Tuning a nanobody against a RelE/StbE family toxin

The starting design is a 117-residue nanobody that lays CDR3 along an exposed strand of its target and CDR2 against a neighbouring helix. The target is an addiction module toxin of the RelE/StbE family, from the Microgenomates group.

Target sequence: MDKKFEVYTLKKIDKHLNRIHPNDKKRILGYFVKLYDSPFPKGFDIIKLEGTINSFRARIGKVRIIYTVNYKQKEIIIIKVKYRKNAYRN

Starting nanobody: QVQLQESGGGLVQAGGSLRLSCAASGSIDSDWRMGWYRQAPGKQRELVAVILFEGTNYADSVKGRFTISRDNAKNTVYLQMDSLRPEDTAVYYCNARRLEPSAPSYWGQGTQVTVSS

The two are predicted to dock like this:
């Protein structure tokens, strides 16, 4: 199957990415590119969010990403990007 | 406002190479999703390659033969096309957009690539 997903973000996420540390932003954007192939790229910690329609959470280093998948239109929308609450606790 | 101009298309024999360029006017940086699409007569436009920051992705039909890259200093995106096949014959379009879907999507006018057998 040769059709790719398109990847989008909410407006607030687009702005928020400019406040993310550069190395983390690089990692996040690299993940977005992998989503073009599949909502479930190999080697990542991804879970389906219960009580939602096609929403998933991925752990990308220090950051959690939540996104929705529209299989019919082949679109993925990033709806949340946030640091994990334990990222800086020891 | 962003304006995109493709160049580098032409006629080439199968097995040959071409390098397409997409020069952008306006403020585009590595956060913009840049892509190459192609459309053969009577076919739907299809994604060929995408670049976002340092990450790239390719249509399965061109993987290993085509390479997308960008030169931020020149505000230009490239598509290096090697091992060309007659099925690669199409008008190639550059596309630029932010990831947020209500923001404008910009398209070039297209450049013809014709691969003869």
């Amino acid at each position: 199957m040769d059709k790719k997903f398109e990847v989008y973000t909410l407006k607030k996420i687009d702005k928020h990415l400019n406040r993310i540390h550069p190395n983390d932003k690089k990692r996040i954007l690299g993940y977005f590119v992998k989503l073009y192939d599949s909502p479930f790229p190999k080697g990542f910690d991804i879970i389906k969010l219960e009580g939602t329609i096609n929403s998933f959470r991925a752990r990308i280093g220090k950051v959690r990403i939540i996104y929705t998948v529209n299989y019919k239109q082949k679109e993925i929308i990033i709806i949340k990007v946030k640091y994990r609450k334990n990222a800086y606790r020891n | 406002q962003v304006q995109l101009q493709e160049s580098g298309g032409g006629l080439v024999q199968a097995g040959g190479s071409l390098r397409l360029s997409c020069a952008a006017s306006g403020s585009i940086d590595s956060d913009w999703r840049m892509g190459w699409y192609r459309q053969a007569p009577g076919k739907q436009r299809e994604l060929v390659a995408v670049i976002l920051f340092e990450g790239t992705n390719y249509a399965d039909s061109v993987k290993g033969r085509f390479t997308i890259s960008r030169d931020n200093a020149k505000n230009t995106v490239y598509l290096q096309m090697d091992s060309l096949r007659p099925e690669d014959t199409a008008v190639y379009y550059c596309n630029a957009r932010r990831l947020e879907p209500s923001a404008p999507s910009y398209w070039g006018q297209g450049t013809q690539v014709t691969v003869s057998s």

Numbering runs sequentially along each chain, without an antibody scheme. The binder's Leu52 covers a hydrophobic patch formed by the target's Leu29, Phe32 and Val33, while binder Leu99 pairs backbone to backbone with target Thr9. Salt bridges to the target's Lys4, Glu6, Asp14, Lys25 and Lys26 surround these contacts. All structures and outcomes here are computed, and none has been confirmed by experiment. Every mutation is in the binder.

1. After E100H, the binder is predicted to hold the target more tightly than the starting design does. This CDR3 position rests against the target's Lys11 and Asp14 both before and after, so the contacts alone don't explain the gain. Removing a negative charge beside Asp14 plausibly relieves some repulsion. His100 is carried forward.

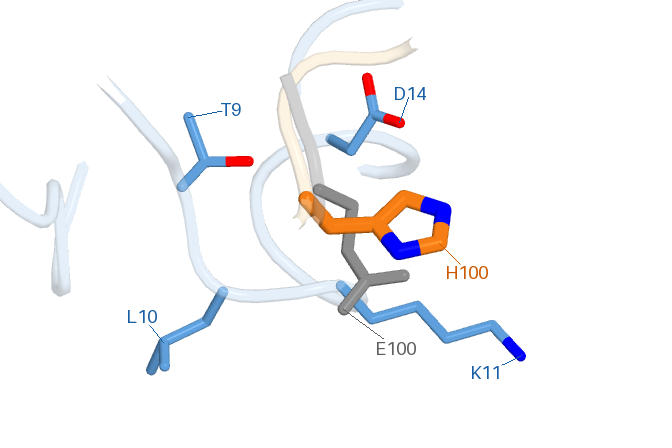
E100H beside target Lys11 and Asp14, with the old side chain gray, the new one orange and target residues blue. The close-ups each come from a single predicted structure, whose polar contacts are dashed; some don't hold up in repeat predictions, and the text doesn't count them.

2. For the candidate with V50M, L99S and H100E, predicted binding deteriorates sharply. No reliable bound arrangement emerges. In the binder, Val50 of CDR2 had touched target Tyr36, and Leu99 had covered target Thr9 and Phe32. Serine offers much less hydrophobic surface, methionine needs more room, and glutamate undoes the previous gain. Any of these could contribute.

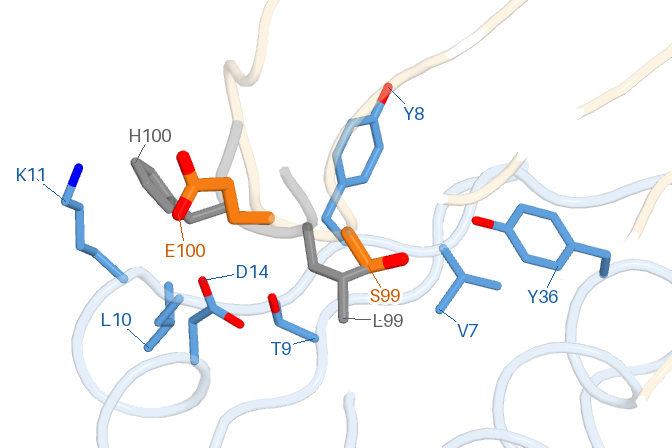
L99S and H100E near target Tyr8, Thr9, Lys11 and Asp14.

3. What E54T does, basically, is cut predicted binding drastically. Binder Glu54, in CDR2, had leaned on target Lys26 and formed a salt bridge with it. Threonine is shorter and uncharged, and the complex can no longer be modelled with confidence. Since this is a lone mutation, it suggests that the charge pair helps anchor CDR2.

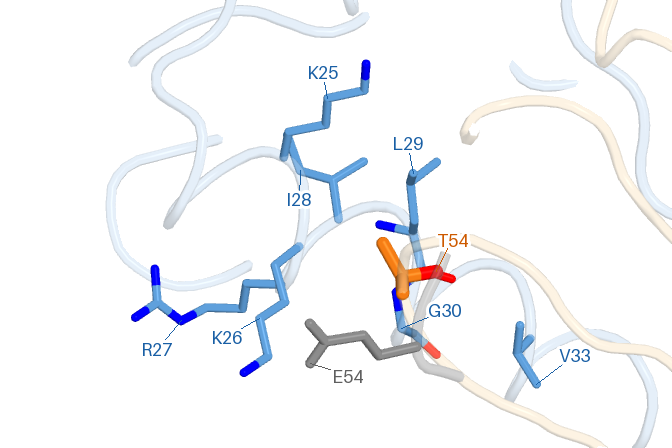
E54T near target Lys25, Lys26 and Leu29, with the variant laid onto the earlier design's pose.

4. Set against the best design so far, L99R is predicted to bind worse. Arginine keeps the backbone hydrogen bond to target Thr9, reaches Leu29 and forms a salt bridge with Asp14. However, it gives up target Phe32, and binder His100 loses contact with Asp14. An exposed charge pair apparently doesn't repay the loss of leucine's snug hydrophobic fit.

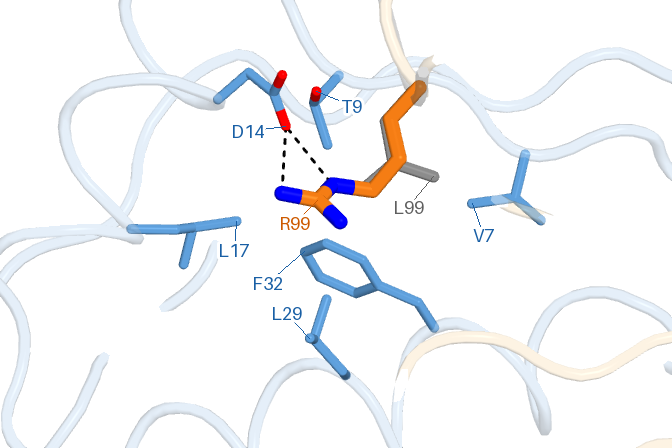
L99R among target Thr9, Asp14, Leu29 and Phe32.

5. With R33L, G55A and N57G, the binder is expected to grip far more loosely than the best design so far. Its placement becomes uncertain. Leucine cannot replace the salt bridge from CDR1's Arg33 to target Glu6. In CDR2, glycine removes Asn57's hydrogen bonds to target Lys4, Asp37 and the Val33 backbone, while Gly55 had only grazed Val33. The polar losses are likely culprits, though neither is isolated.

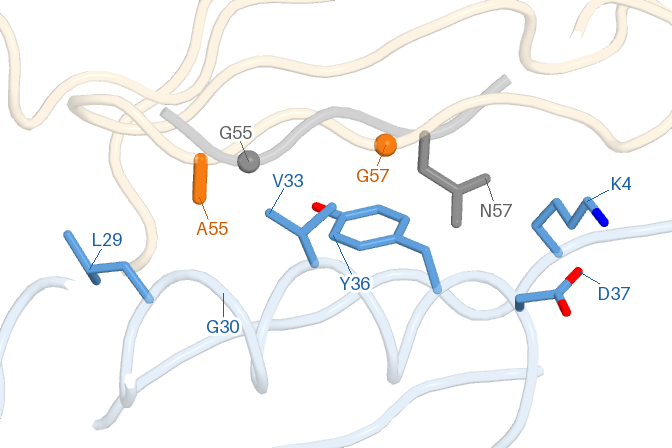
N57G and G55A near target Lys4, Val33, Tyr36 and Asp37.

6. For the candidate with N57T, H100S and P101I, modelled binding improves. Binder Thr57 keeps the hydrogen bond to target Asp37 and nestles against Val33 and Tyr36, giving up asparagine's other hydrogen bonds. Ser100 retains Asp14 but leaves Lys11. Ile101 keeps proline's contact with target Tyr8, adds Ile77 and makes a backbone hydrogen bond with Thr9, plausibly because it has the amide hydrogen proline lacks. Binder Tyr37 and Leu47 lose their contacts with target Glu6 and Tyr36, respectively. The credit can't be divided, and all three mutations are carried forward.

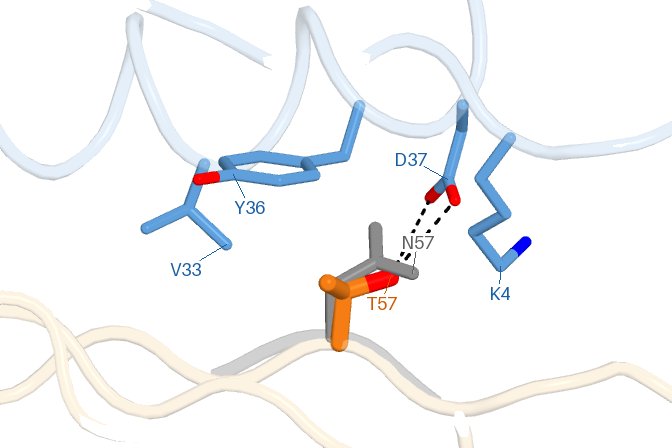
N57T beside target Lys4, Val33, Tyr36 and Asp37.

7. The effect of L99W with S102G is to reduce predicted binding. Tryptophan keeps the Thr9 backbone bond and spreads over target Val7, Leu29, Phe32 and Tyr36, while Gly102 drops serine's faint contact with Lys11. Some contacts appear elsewhere, but binder Leu52 loses target Phe32 and Glu54 stops lying against Lys26. The large ring may crowd CDR2, although the glycine could also matter.

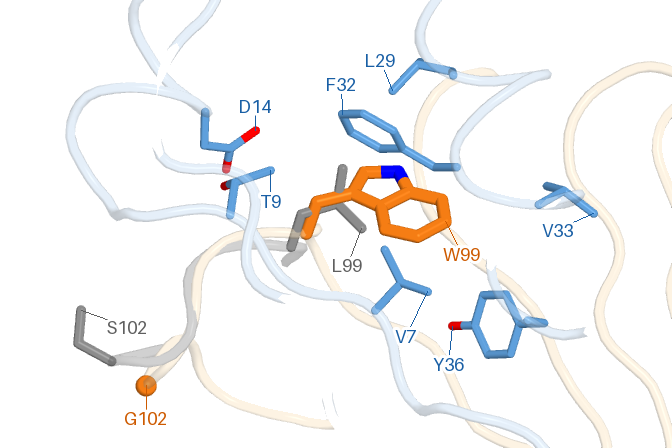
L99W and S102G, with target Val7, Thr9, Leu29, Phe32 and Tyr36.

8. R98H is judged a weaker binder than the best design so far in the prediction. Arg98 in CDR3 had formed a salt bridge with target Asp14, which the shorter, mostly neutral histidine hardly reaches. New hydrogen bonds from binder Tyr37 and Ser100 don't compensate, and Glu54's packing against target Lys26 is lost too. Reach and positive charge both seem useful here.

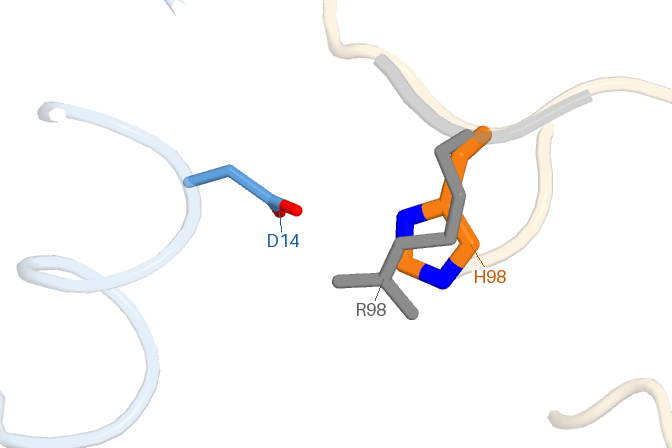
R98H next to target Asp14.

9. After Y58Q, R97L and S100K, the predicted hold on the target is far looser. No dependable complex is obtained. Binder Arg97 had tied together the target's Glu6, Val7 backbone, Tyr8 and Tyr36, and leucine can make none of its polar bonds. That is the likeliest cause, since Tyr58 bound target Lys4 through its backbone, but a long lysine replacing Ser100 beside target Asp14 may contribute.

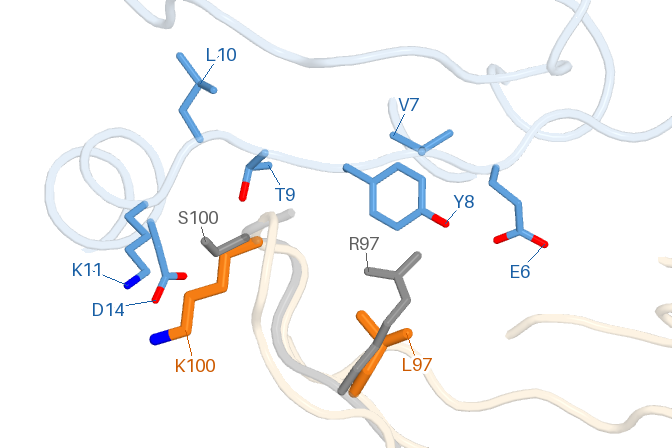
S100K and R97L along target Glu6 through Lys11, and Asp14.

10. With F53D and T57V, computed binding falls steeply. Again, the binder finds no convincing position. Aspartate puts a charge where CDR2's Phe53 had covered target Lys26 and the hydrophobic Leu29. Valine resembles Thr57 in shape but lacks the hydroxyl for bonding to target Asp37. Either mismatch could be responsible.

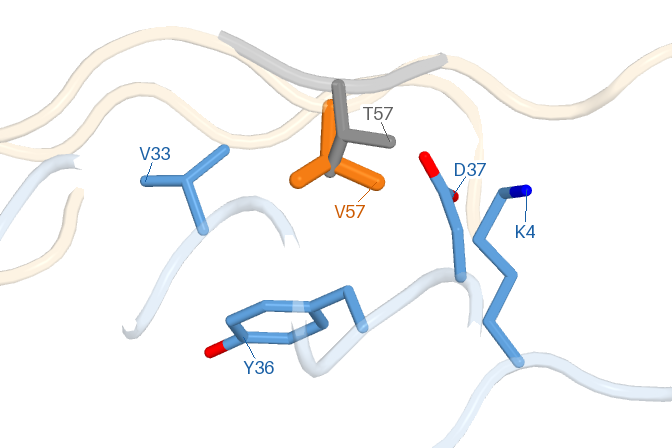
T57V near target Val33, Tyr36 and Asp37, with the variant laid onto the earlier design's pose.

11. What F53G and Y58F do together is boost predicted binding. Binder Gly53 only brushes target Leu29, Phe58 keeps the backbone bond to Lys4, and framework Tyr37 regains its hydrogen bond to Glu6. The contacts don't readily explain the gain, though glycine may let CDR2 settle more comfortably. The ring at 53 is evidently dispensable in this combination. Both mutations are carried forward.

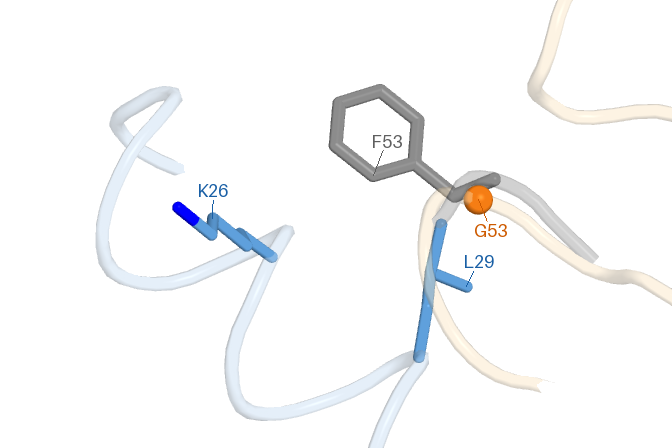
F53G beside target Lys26 and Leu29.

12. Compared with the best design so far, the candidate with V50M, F58W and R97I has far worse predicted binding. Binder Met50 touches target Val33 as well as Tyr36, but Trp58 loses the Lys4 backbone bond and Ile97 makes no lasting contact. The salt bridge from binder Glu54 to target Lys26 also breaks, among other losses. As in candidate 9, removing Arg97's polar network is the leading suspect.

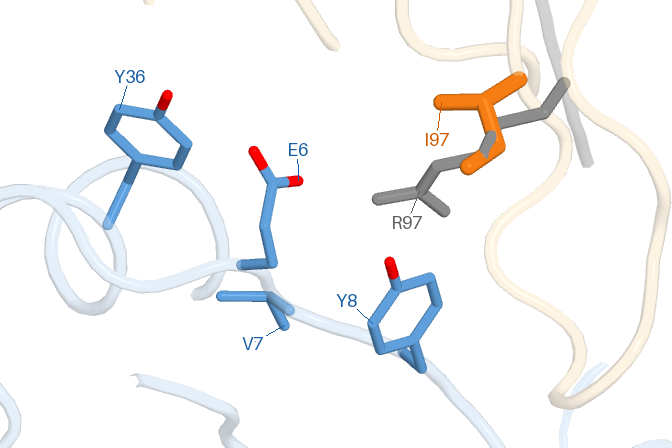
R97I near target Glu6, Val7, Tyr8 and Tyr36.

13. After D31K, G53K and G55I, the modelled grip is much looser. Reversing the charge at CDR1 position 31 removes the salt bridge to target Lys25, leaving a glancing contact with Asn18. Binder Lys53 meets target Leu29 and Ile55 covers Leu29, Gly30 and Val33, but Leu52, Glu54 and Ser100 each lose a contact. Two added lysines probably sit poorly against this lysine-bearing helix.

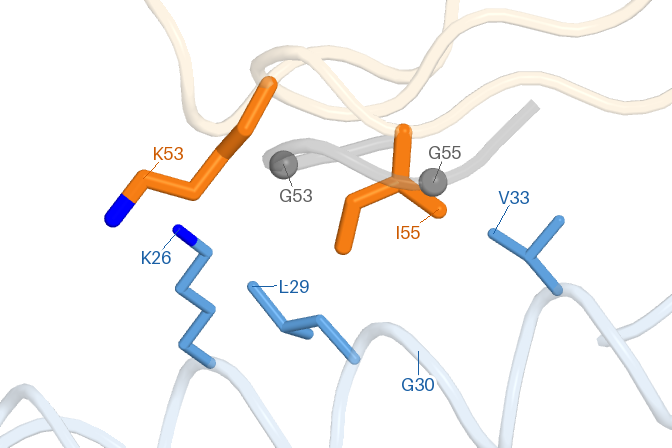
G55I and G53K against target Lys26, Leu29, Gly30 and Val33.

14. For G55W, predicted binding stays about the same. Where glycine skimmed target Val33, tryptophan lies across Lys26, Leu29, Gly30 and Val33 and hydrogen bonds to the Lys26 backbone. There is room for bulk, but its benefit may be offset by losing glycine's backbone freedom. Gly55 stays.

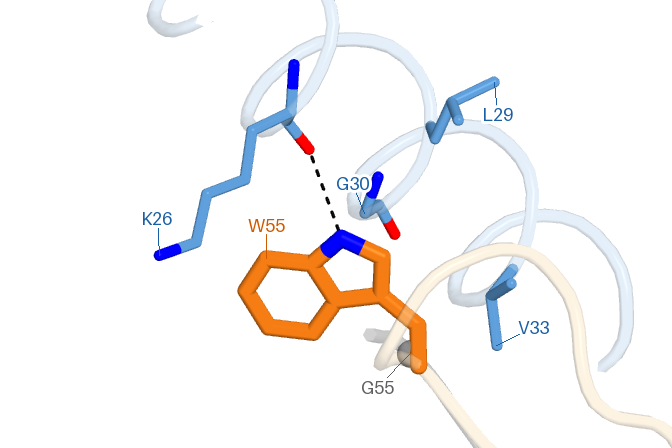
G55W across target Lys26, Leu29, Gly30 and Val33.

15. Together, L52A, F58V and S102Q lower predicted binding. Binder Ala52 scarcely reaches the patch that leucine filled at target Leu29, Phe32 and Val33. Glu54 trades its salt bridge with target Lys26 for a backbone hydrogen bond. Val58 keeps the bond to target Lys4 and Gln102 loses only a marginal contact, so the emptied patch is the most plausible cause.

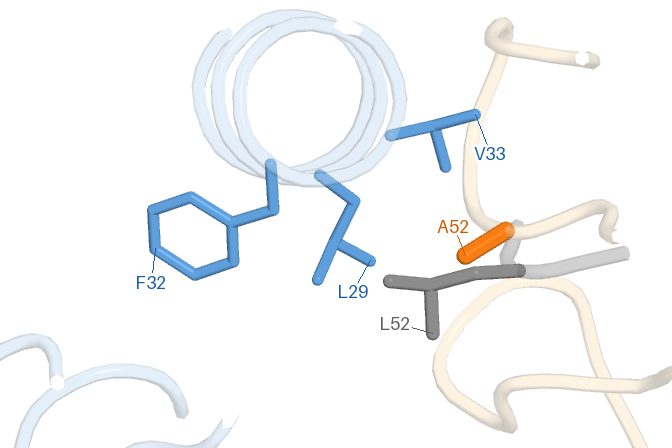
L52A facing target Leu29, Phe32 and Val33.

16. The candidate with G53S, E54N and T57R is predicted to bind worse than the best design so far. Binder Ser53 touches target Leu29, but Asn54 lets go of Lys26, echoing candidate 3. Arg57 forms a salt bridge with target Asp37, yet leaves Tyr36 and brings its positive charge close to Lys34. The new charge pair seems insufficient to cover these costs.

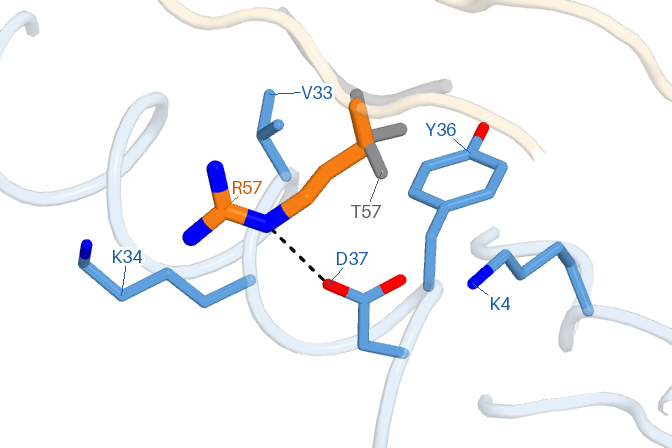
T57R among target Val33, Lys34, Tyr36 and Asp37.

The best design overall is candidate 11, which differs from the start by F53G, N57T, Y58F, E100S and P101I. Its interface is modelled confidently, and its predicted binding is far better than the starting design's.

Final nanobody: QVQLQESGGGLVQAGGSLRLSCAASGSIDSDWRMGWYRQAPGKQRELVAVILGEGTTFADSVKGRFTISRDNAKNTVYLQMDSLRPEDTAVYYCNARRLSISAPSYWGQGTQVTVSS

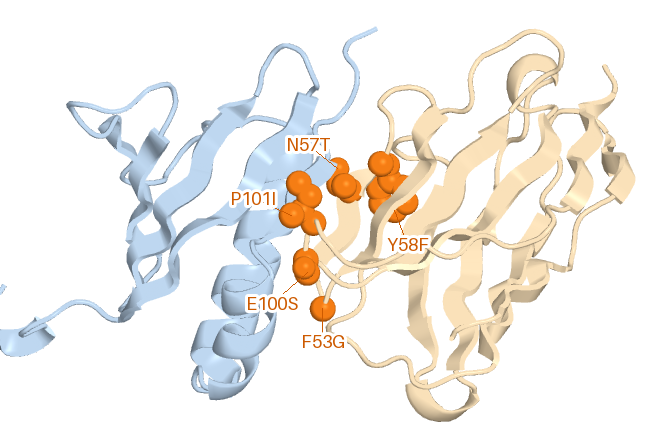
The whole final complex, with the target pale blue, the binder pale orange and the side chains that differ from the start as orange spheres.

So what does this target want? The predictions favor medium-sized hydrophobic side chains at binder positions 52 and 99, covering the patch around target Phe32, with Val50 against Tyr36. They favor CDR3 pairing with the backbone of target Thr9 through positions 99 and 101, with isoleucine at 101 reaching Tyr8 and Ile77. Small, uncharged residues suit 53 and 100, and threonine at 57 supplies both packing and a hydroxyl for target Asp37.

Around that core, the predictions favor complementary charges: binder Arg33 and Arg97 for target Glu6, Arg98 for Asp14, Asp31 for Lys25, Glu54 for Lys26 and Asp60 for Lys4. Only Glu54 and Arg98 have support from single mutations. Avoid removing these pairs, placing positive charge near the helix's lysines, or adding bulk merely to touch more surface, since extra contacts alone don't reliably improve predicted binding.